Any binder for this site faced a mixed chemical problem: covering exposed aromatic and aliphatic side chains while accommodating the charged groups scattered among them. The target was a glyoxalase/fosfomycin resistance/dioxygenase domain-containing protein from Bacillales, and the binder was a helical miniprotein of 89 residues. Every structure and binding outcome here was predicted by computation, and none was measured.

Target sequence: MMAHVKVTTFLSLNGKAQEAISFYQKNLDAKVRFQITNIEIQAKMDPEYTFPESEKDFVSHSVLEIGSSELSIIDDTMDEGTDVVTGNNLSLCLYSSSLAQVTDFYERVTMDKRTKVIIPLGKNFFAEAYAIVKDPFGVIIQFAVQAEGEQR

Starting binder: SEREQVERIIDSLERALRRVHEAYPGVMSEERFQRYLRYVRRFLREVFEEYIDDLTIDDINLLAGRILHRFRKQLREEARELRRARRRR

Here is the predicted structure of the unmutated complex.
Amino acid sequence: MMAHVKVTTFLSLNGKAQEAISFYQKNLDAKVRFQITNIEIQAKMDPEYTFPESEKDFVSHSVLEIGSSELSIIDDTMDEGTDVVTGNNLSLCLYSSSLAQVTDFYERVTMDKRTKVIIPLGKNFFAEAYAIVKDPFGVIIQFAVQAEGEQR
Amino acid sequence: SEREQVERIIDSLERALRRVHEAYPGVMSEERFQRYLRYVRRFLREVFEEYIDDLTIDDINLLAGRILHRFRKQLREEARELRRARRRR
């Protein structure tokens, strides 16, 4: 029997992790639980190695909390590639029972001119408010407010 | 205990780091590698103690995975530099 199964999300951003962390702190009230950079690890682990200049500020590991959920953001890619390839096949869904909260997050995220609005925030048949954006880091984010009394 | 779990993570990481070191013969001396292992052990113990209220054991295990990936990248880069230096001579 598998106990304690947990799924968490990792974003691999190849040099953009610091900027993305700041973006989510500013716009989604993310709280950084832990963050460490390559240069911080360098000072503690192998002083004989020098990071390339372009990688000194890379985030080796971070854990953010957004509401009740965790999001990890790093710079290294998991498949050993050097390029980040963004697609349309994965998205985050930020939902709340509070219309005010969802509206506020949507407005803050879309204030950044680099954010692309795919579906602007509005009421539809399954949510009091719904939107889809692509943020500056290529992450597709759905915003949803559940109808009162609906939590599925 | 959580301290015992961290020590098991460190032991597992050290075995994995050894395998990477062996995959790149001649790149890092055994003396330098032993120093690296001592730093890694110290680092993970310090992270555990400093962030005990903020990190889970799973977070520490994932950080160990990041250390392993970085070490492989480092040895691969140093191996490339050694090959470049040989060709210039």

In the starting model, the binder's second helix lay across target Phe34, Ile36, Lys44 and Met45, with its Arg32 and Arg35 paired to an acidic loop. Its third helix ran past target Phe10, His61, Phe51 and Tyr49. Each mutant was built from, and compared with, the best design so far, called the reference.

For p.Arg70Ile, the predicted effect on binding was an increase. In the third helix, arginine had rested against target Phe51, whereas isoleucine also reached Asn38 and Ile41. A compact hydrocarbon probably suited this partly nonpolar recess better than a long, charged chain. Neighbouring contacts shifted too: binder His69 gained a hydrogen bond to target Asp76, while binder Glu46 lost its salt bridge to target Lys44. This mutant became the reference.

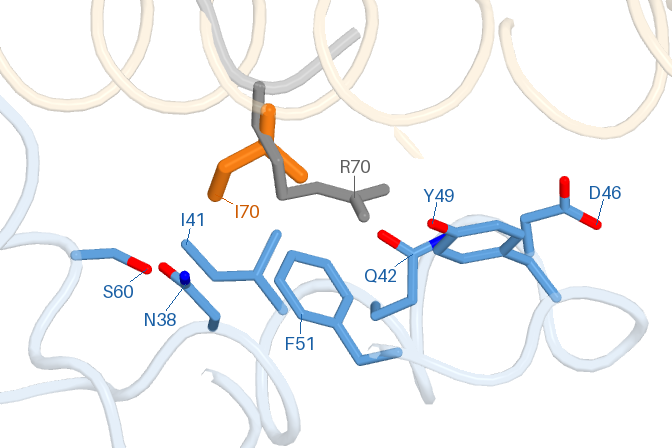
The p.Arg70Ile change, with the old side chain gray, the new one orange, and target residues including Asn38, Ile41 and Phe51 blue. These views use one predicted model apiece and draw its polar contacts as dashes; the description keeps to bonds found in a majority of the models.

Against the reference, p.His69Ser was predicted to leave binding about the same. Histidine had touched and hydrogen-bonded to target Asp76, and serine bonded to Glu80 in the same loop instead. Trading one carboxylate partner for another apparently came out even, and the change was not kept.

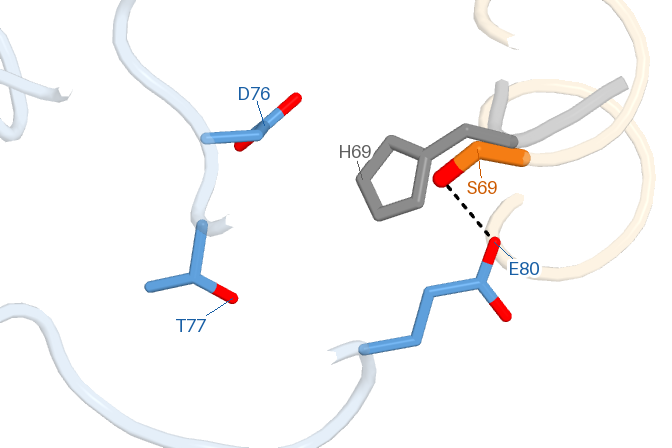
The p.His69Ser change beside target Asp76, Thr77 and Glu80.

The p.Tyr39Arg mutant looked like an improvement in the predictions. This second-helix position kept its contacts with target Lys44 and Met45 and added Pro47. No new salt bridge appeared, but a flexible, positive side chain may have suited the edge of the target loop carrying Asp46 and Glu48. Arg39 was carried forward.

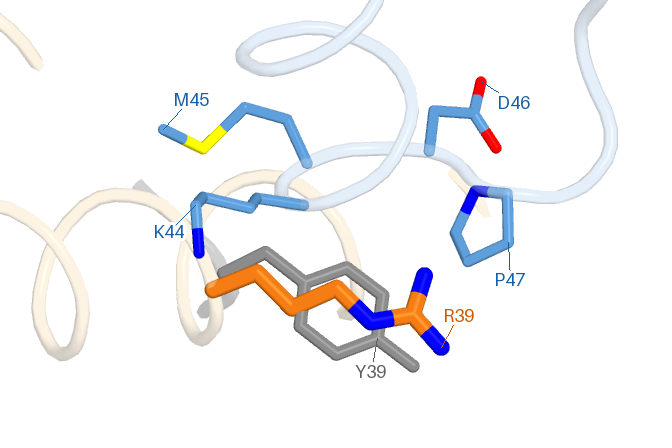
The p.Tyr39Arg change with target Lys44, Met45, Asp46 and Pro47.

In the calculations, p.His69Phe left predicted binding essentially unchanged. The phenyl ring lay against target Asp76 and Glu80 but could not make histidine's hydrogen bond to Asp76. Broader contact perhaps offset the lost bond, and the reference stood.

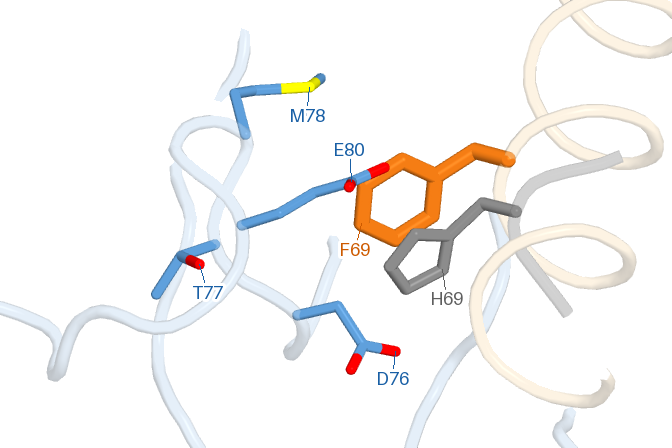
The p.His69Phe change near target Asp76, Met78 and Glu80.

For p.Val6Leu, the computed effect on binding was negligible. Neither side chain made lasting contact with the target from this first-helix position. Small rearrangements elsewhere, including a contact between binder Arg66 and target Met78, brought no net benefit, so valine stayed.

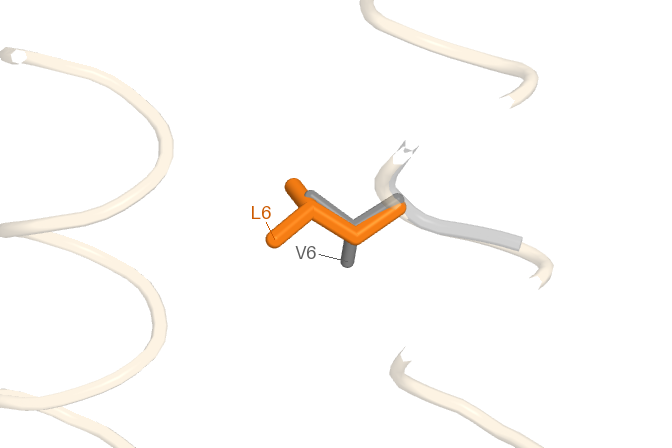
The p.Val6Leu change, with no target residue near enough to draw.

Compared with the reference, p.Arg42Lys was expected to give an equivalent binder. Although in the second helix, neither residue engaged the target steadily, and the positive charge was conserved. Elsewhere, binder Asp54 swapped a backbone hydrogen bond to target Arg33 for a salt bridge. The change was set aside.

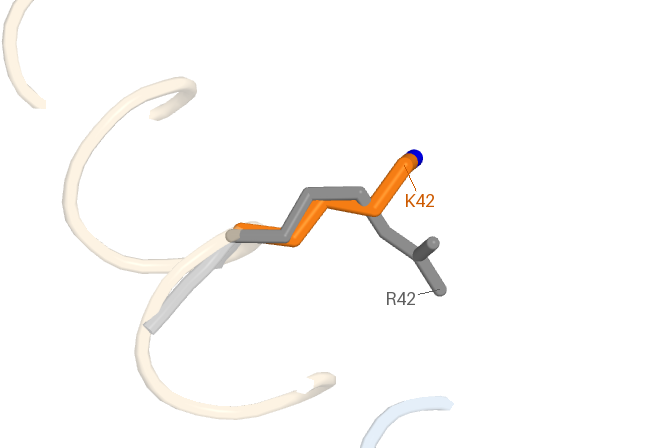
The p.Arg42Lys change, with no target residue within drawing range.

The mutant combining p.Arg32Thr, p.Phe43Asp, p.Tyr51His and p.Arg66Tyr looked like a large step backward in predicted binding. It could not be placed reliably on the target, so only the old contacts were informative. Binder Arg32 had paired with target Asp46 and Glu48, and binder Phe43 had covered target Ile36, Lys44 and Met45. Binder Tyr51 had met target Phe34, and binder Arg66 had engaged target Ser60 and His61. Removing salt bridges and putting a carboxylate on a greasy patch were both plausible costs, but no single change could be blamed. All were discarded.

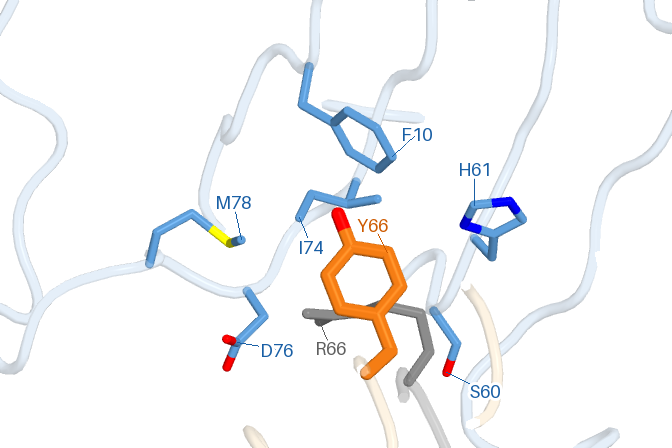
The p.Arg66Tyr change among target Phe10, Ser60, His61, Ile74 and Met78.

Together, p.Phe43Arg, p.Thr56Met, p.Leu62Ile and p.Glu78Tyr were predicted to weaken binding. Arg43 lost the ring's contacts with target Ile36 and Lys44, although it touched Ile41 and Met45 and hydrogen-bonded to the Glu40 backbone. Binder Met56, at a previously unengaged loop position, only grazed target Arg33. Binder Ile62 kept target Phe10 and added His61, while binder Tyr78 kept target Tyr49 and removed a negative charge near Asp46. Losing the phenyl ring, or the accompanying loss of binder Arg66's contacts, may have outweighed these gains. The reference was retained.

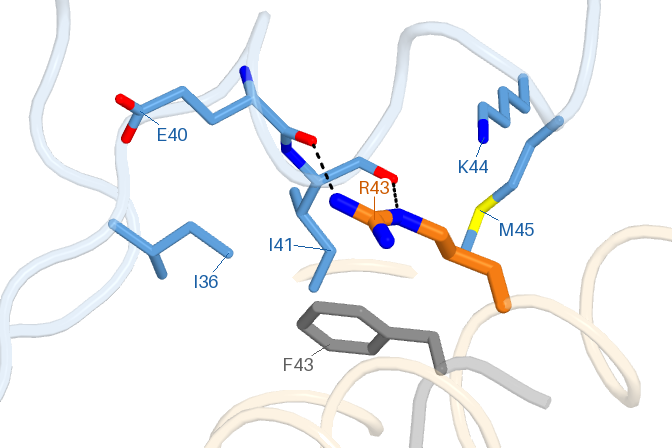
The p.Phe43Arg change with target Ile36, Glu40, Ile41, Lys44 and Met45.

For p.Arg39Trp, the predicted effect on binding was a large decrease. Like arginine, tryptophan touched target Met45 and Pro47, but it exchanged Lys44 for Asp46, and binder Val40 lost contact with target Met45. The rigid, neutral indole may have disturbed local packing while removing a useful charge, though the contacts alone hardly explained so large a drop. Arginine stayed.

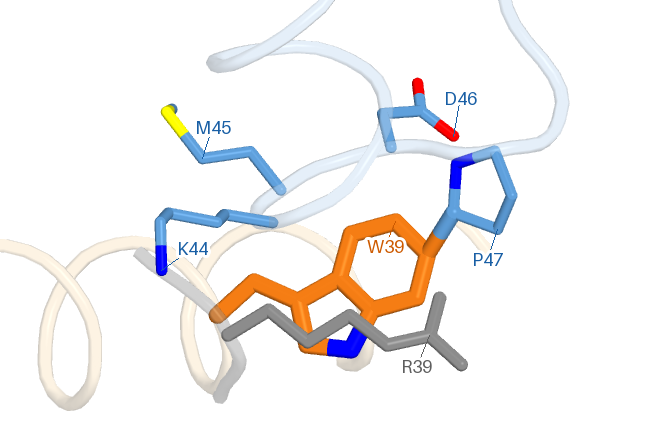
The p.Arg39Trp change beside target Lys44, Met45, Asp46 and Pro47.

Against the reference, p.Tyr51Met was predicted to make the binder neither better nor poorer. Both side chains leaned on target Phe34 from the end of the second helix, suggesting that this contact needed nonpolar surface but no particular ring. Tyrosine was kept.

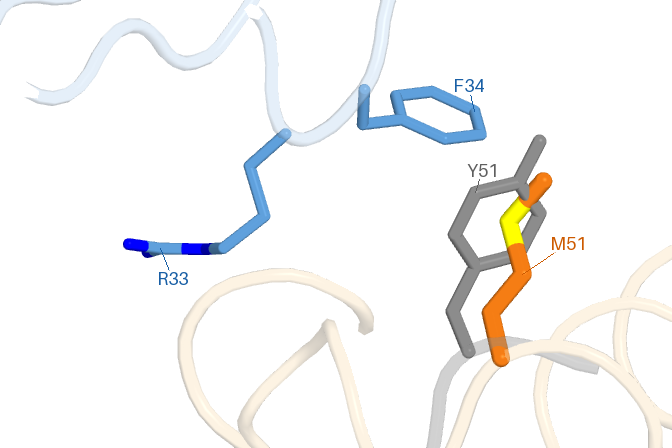
The p.Tyr51Met change next to target Arg33 and Phe34.

The p.Phe43Ile mutant looked like a step backward in the modelling. Isoleucine still met target Lys44 and Met45 but no longer reached Ile36, and new contacts along the binder's third helix did not compensate. Since both side chains were hydrophobic, the ring's reach and shape probably mattered. The change was dropped.

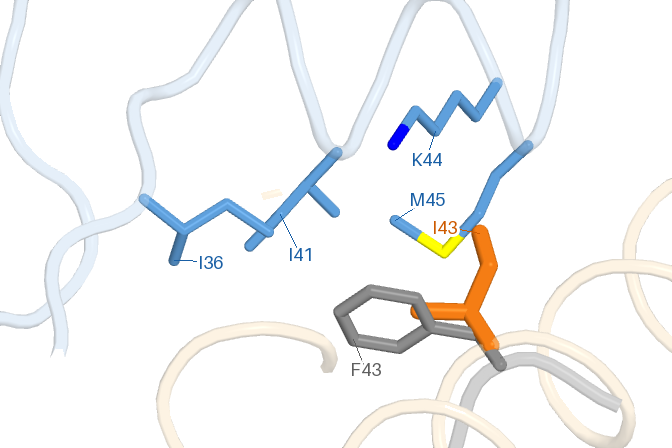
The p.Phe43Ile change with target Ile36, Ile41, Lys44 and Met45.

In combination, p.Arg32Lys, p.Arg66Tyr, p.Gln74Ile and p.Arg76Thr were computed to weaken binding greatly. No dependable arrangement of the complex emerged. Beyond the Arg32 and Arg66 contacts already described, binder Gln74 had hydrogen-bonded to target Gln42 and Asp46, and binder Arg76 had paired with target Glu80. Disturbing so many polar contacts at once was a likely cause. Both mutants containing p.Arg66Tyr fared very poorly, which cast suspicion on it without isolating it. Nothing was carried forward.

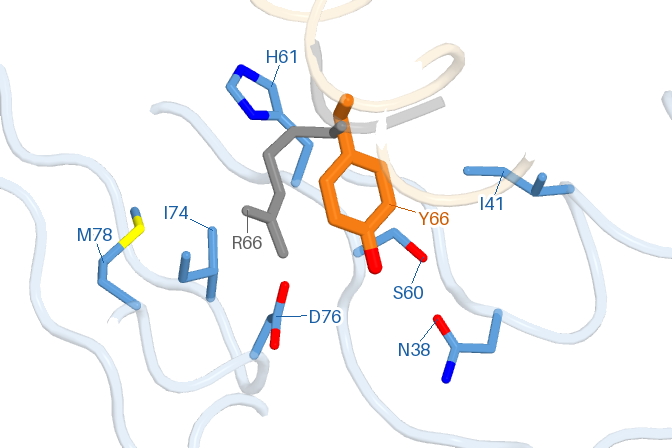
The p.Arg66Tyr change near target Asn38, Ser60, His61, Asp76 and Met78.

For p.Phe43Val, the modelled effect on binding was a decrease. Like isoleucine, valine kept target Lys44 and Met45 but fell short of Ile36. Binder His69 also lost its hydrogen bond to target Asp76. The repeated pattern supported the inference that position 43 needed to span the whole patch, and phenylalanine remained.

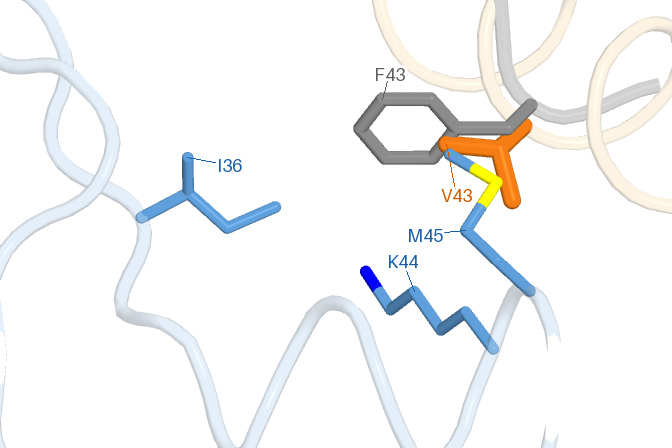
The p.Phe43Val change beside target Ile36, Lys44 and Met45.

Relative to the reference, p.Leu37Ala, p.Glu50Asp, p.Asp59Asn and p.His69Phe together were predicted to make a better binder. Second-helix positions 37 and 50 had no persistent target contact before or after. In the third helix, Asp59 had sat near the like charge of target Glu70, whereas Asn59 hydrogen-bonded to it. Binder Phe69 again traded a hydrogen bond for contact across target Asp76 and Glu80, which alone had been neutral. Replacing repulsion with a hydrogen bond was therefore an attractive explanation, but p.Asp59Asn was never tested singly and the credit belonged to the set. This mutant became the reference.

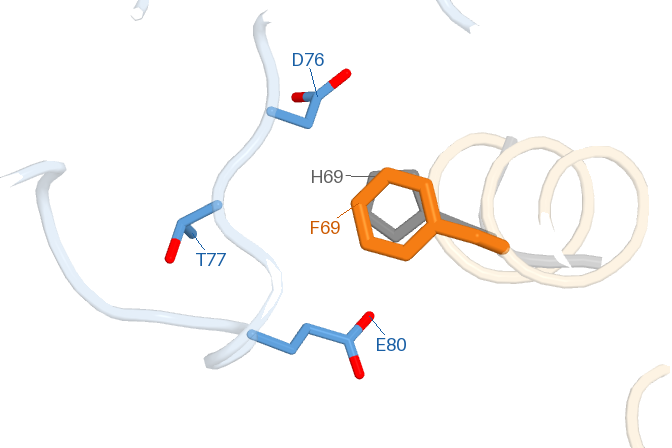
The p.His69Phe change with target Asp76, Thr77 and Glu80.

The p.Leu55Val mutant looked like a setback for predicted binding. From the loop between the second and third helices, leucine had nestled against target Phe34 and Val63. Valine, one carbon shorter, merely brushed target Arg33 and Phe34, and binder Asp58 lost its salt bridge to target Lys6. Reach again seemed important, and leucine stayed.

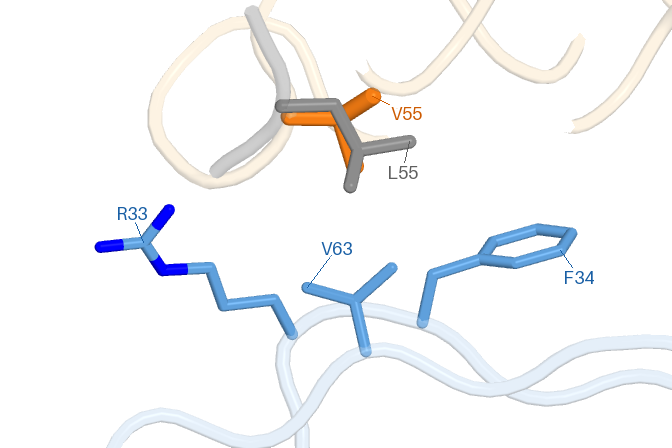
The p.Leu55Val change near target Arg33, Phe34 and Val63.

In the calculations, p.Tyr36Ile, p.Val40Tyr, p.Phe69Lys and p.Lys73Val were jointly predicted to weaken binding. Binder Ile36 preserved contact with target Met45 and Asp46, but binder positions 40 and 43 both lost Met45. Binder Lys69 gained a salt bridge to target Asp76 and a hydrogen bond to the Thr77 backbone. Binder Val73, however, gave up lysine's contact with target Phe51 and its salt bridges to Glu55 and Asp76, and only skimmed Glu80. The losses apparently exceeded the gains, and the changes were not adopted.

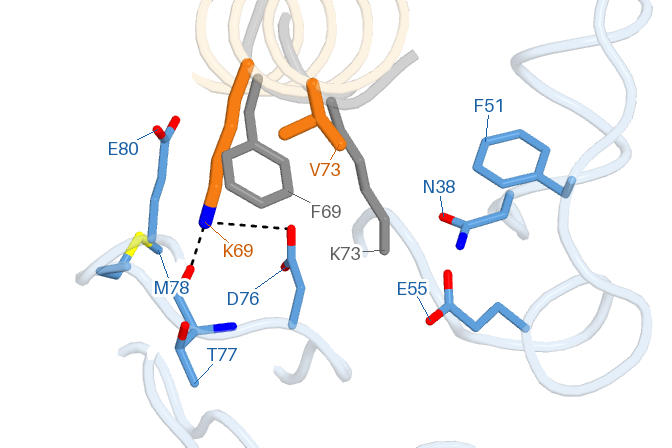
The p.Phe69Lys and p.Lys73Val changes among target Phe51, Glu55, Asp76, Thr77 and Glu80.

The best design overall carried p.Leu37Ala, p.Tyr39Arg, p.Glu50Asp, p.Asp59Asn, p.His69Phe and p.Arg70Ile. It was predicted to bind far better than the starting design, and its interface was modelled with confidence.

Final binder: SEREQVERIIDSLERALRRVHEAYPGVMSEERFQRYARRVRRFLREVFEDYIDDLTIDNINLLAGRILFIFRKQLREEARELRRARRRR

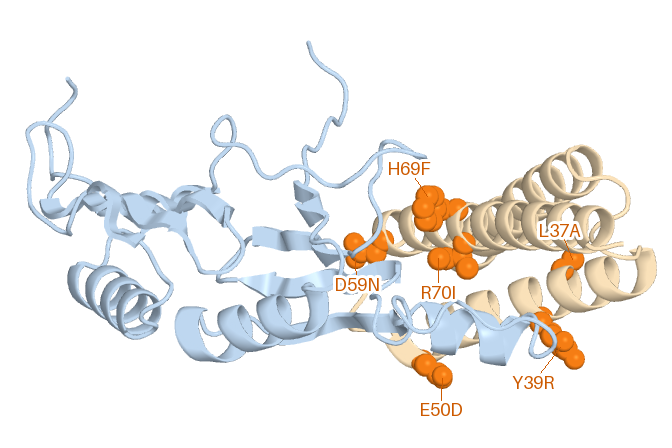
The whole final complex, with the target pale blue, the binder pale orange, and side chains that differ from the start as orange spheres.

Taken together, the predictions favored a binder whose nonpolar side chains reached across the target's hydrophobic patches: Phe43 over target Ile36 and Met45, Leu55 against target Phe34 and Val63, and Ile70 against target Ile41 and Phe51. Around these, the favored design matched the target's acidic rim with Arg32, Arg35, Lys73 and Arg76, held Arg66 against target Ser60 and His61, and offered neutral Asn59 to target Glu70, although none of these was tested alone. At binder position 39, arginine was preferred to tyrosine and especially to tryptophan, while positions 6, 42, 51 and 69 tolerated the single changes tried. The predictions argued against shortening binder residue 43 or 55, and against combinations that put a charge at position 43, uncovered target Met45 or stripped polar partners from the rim.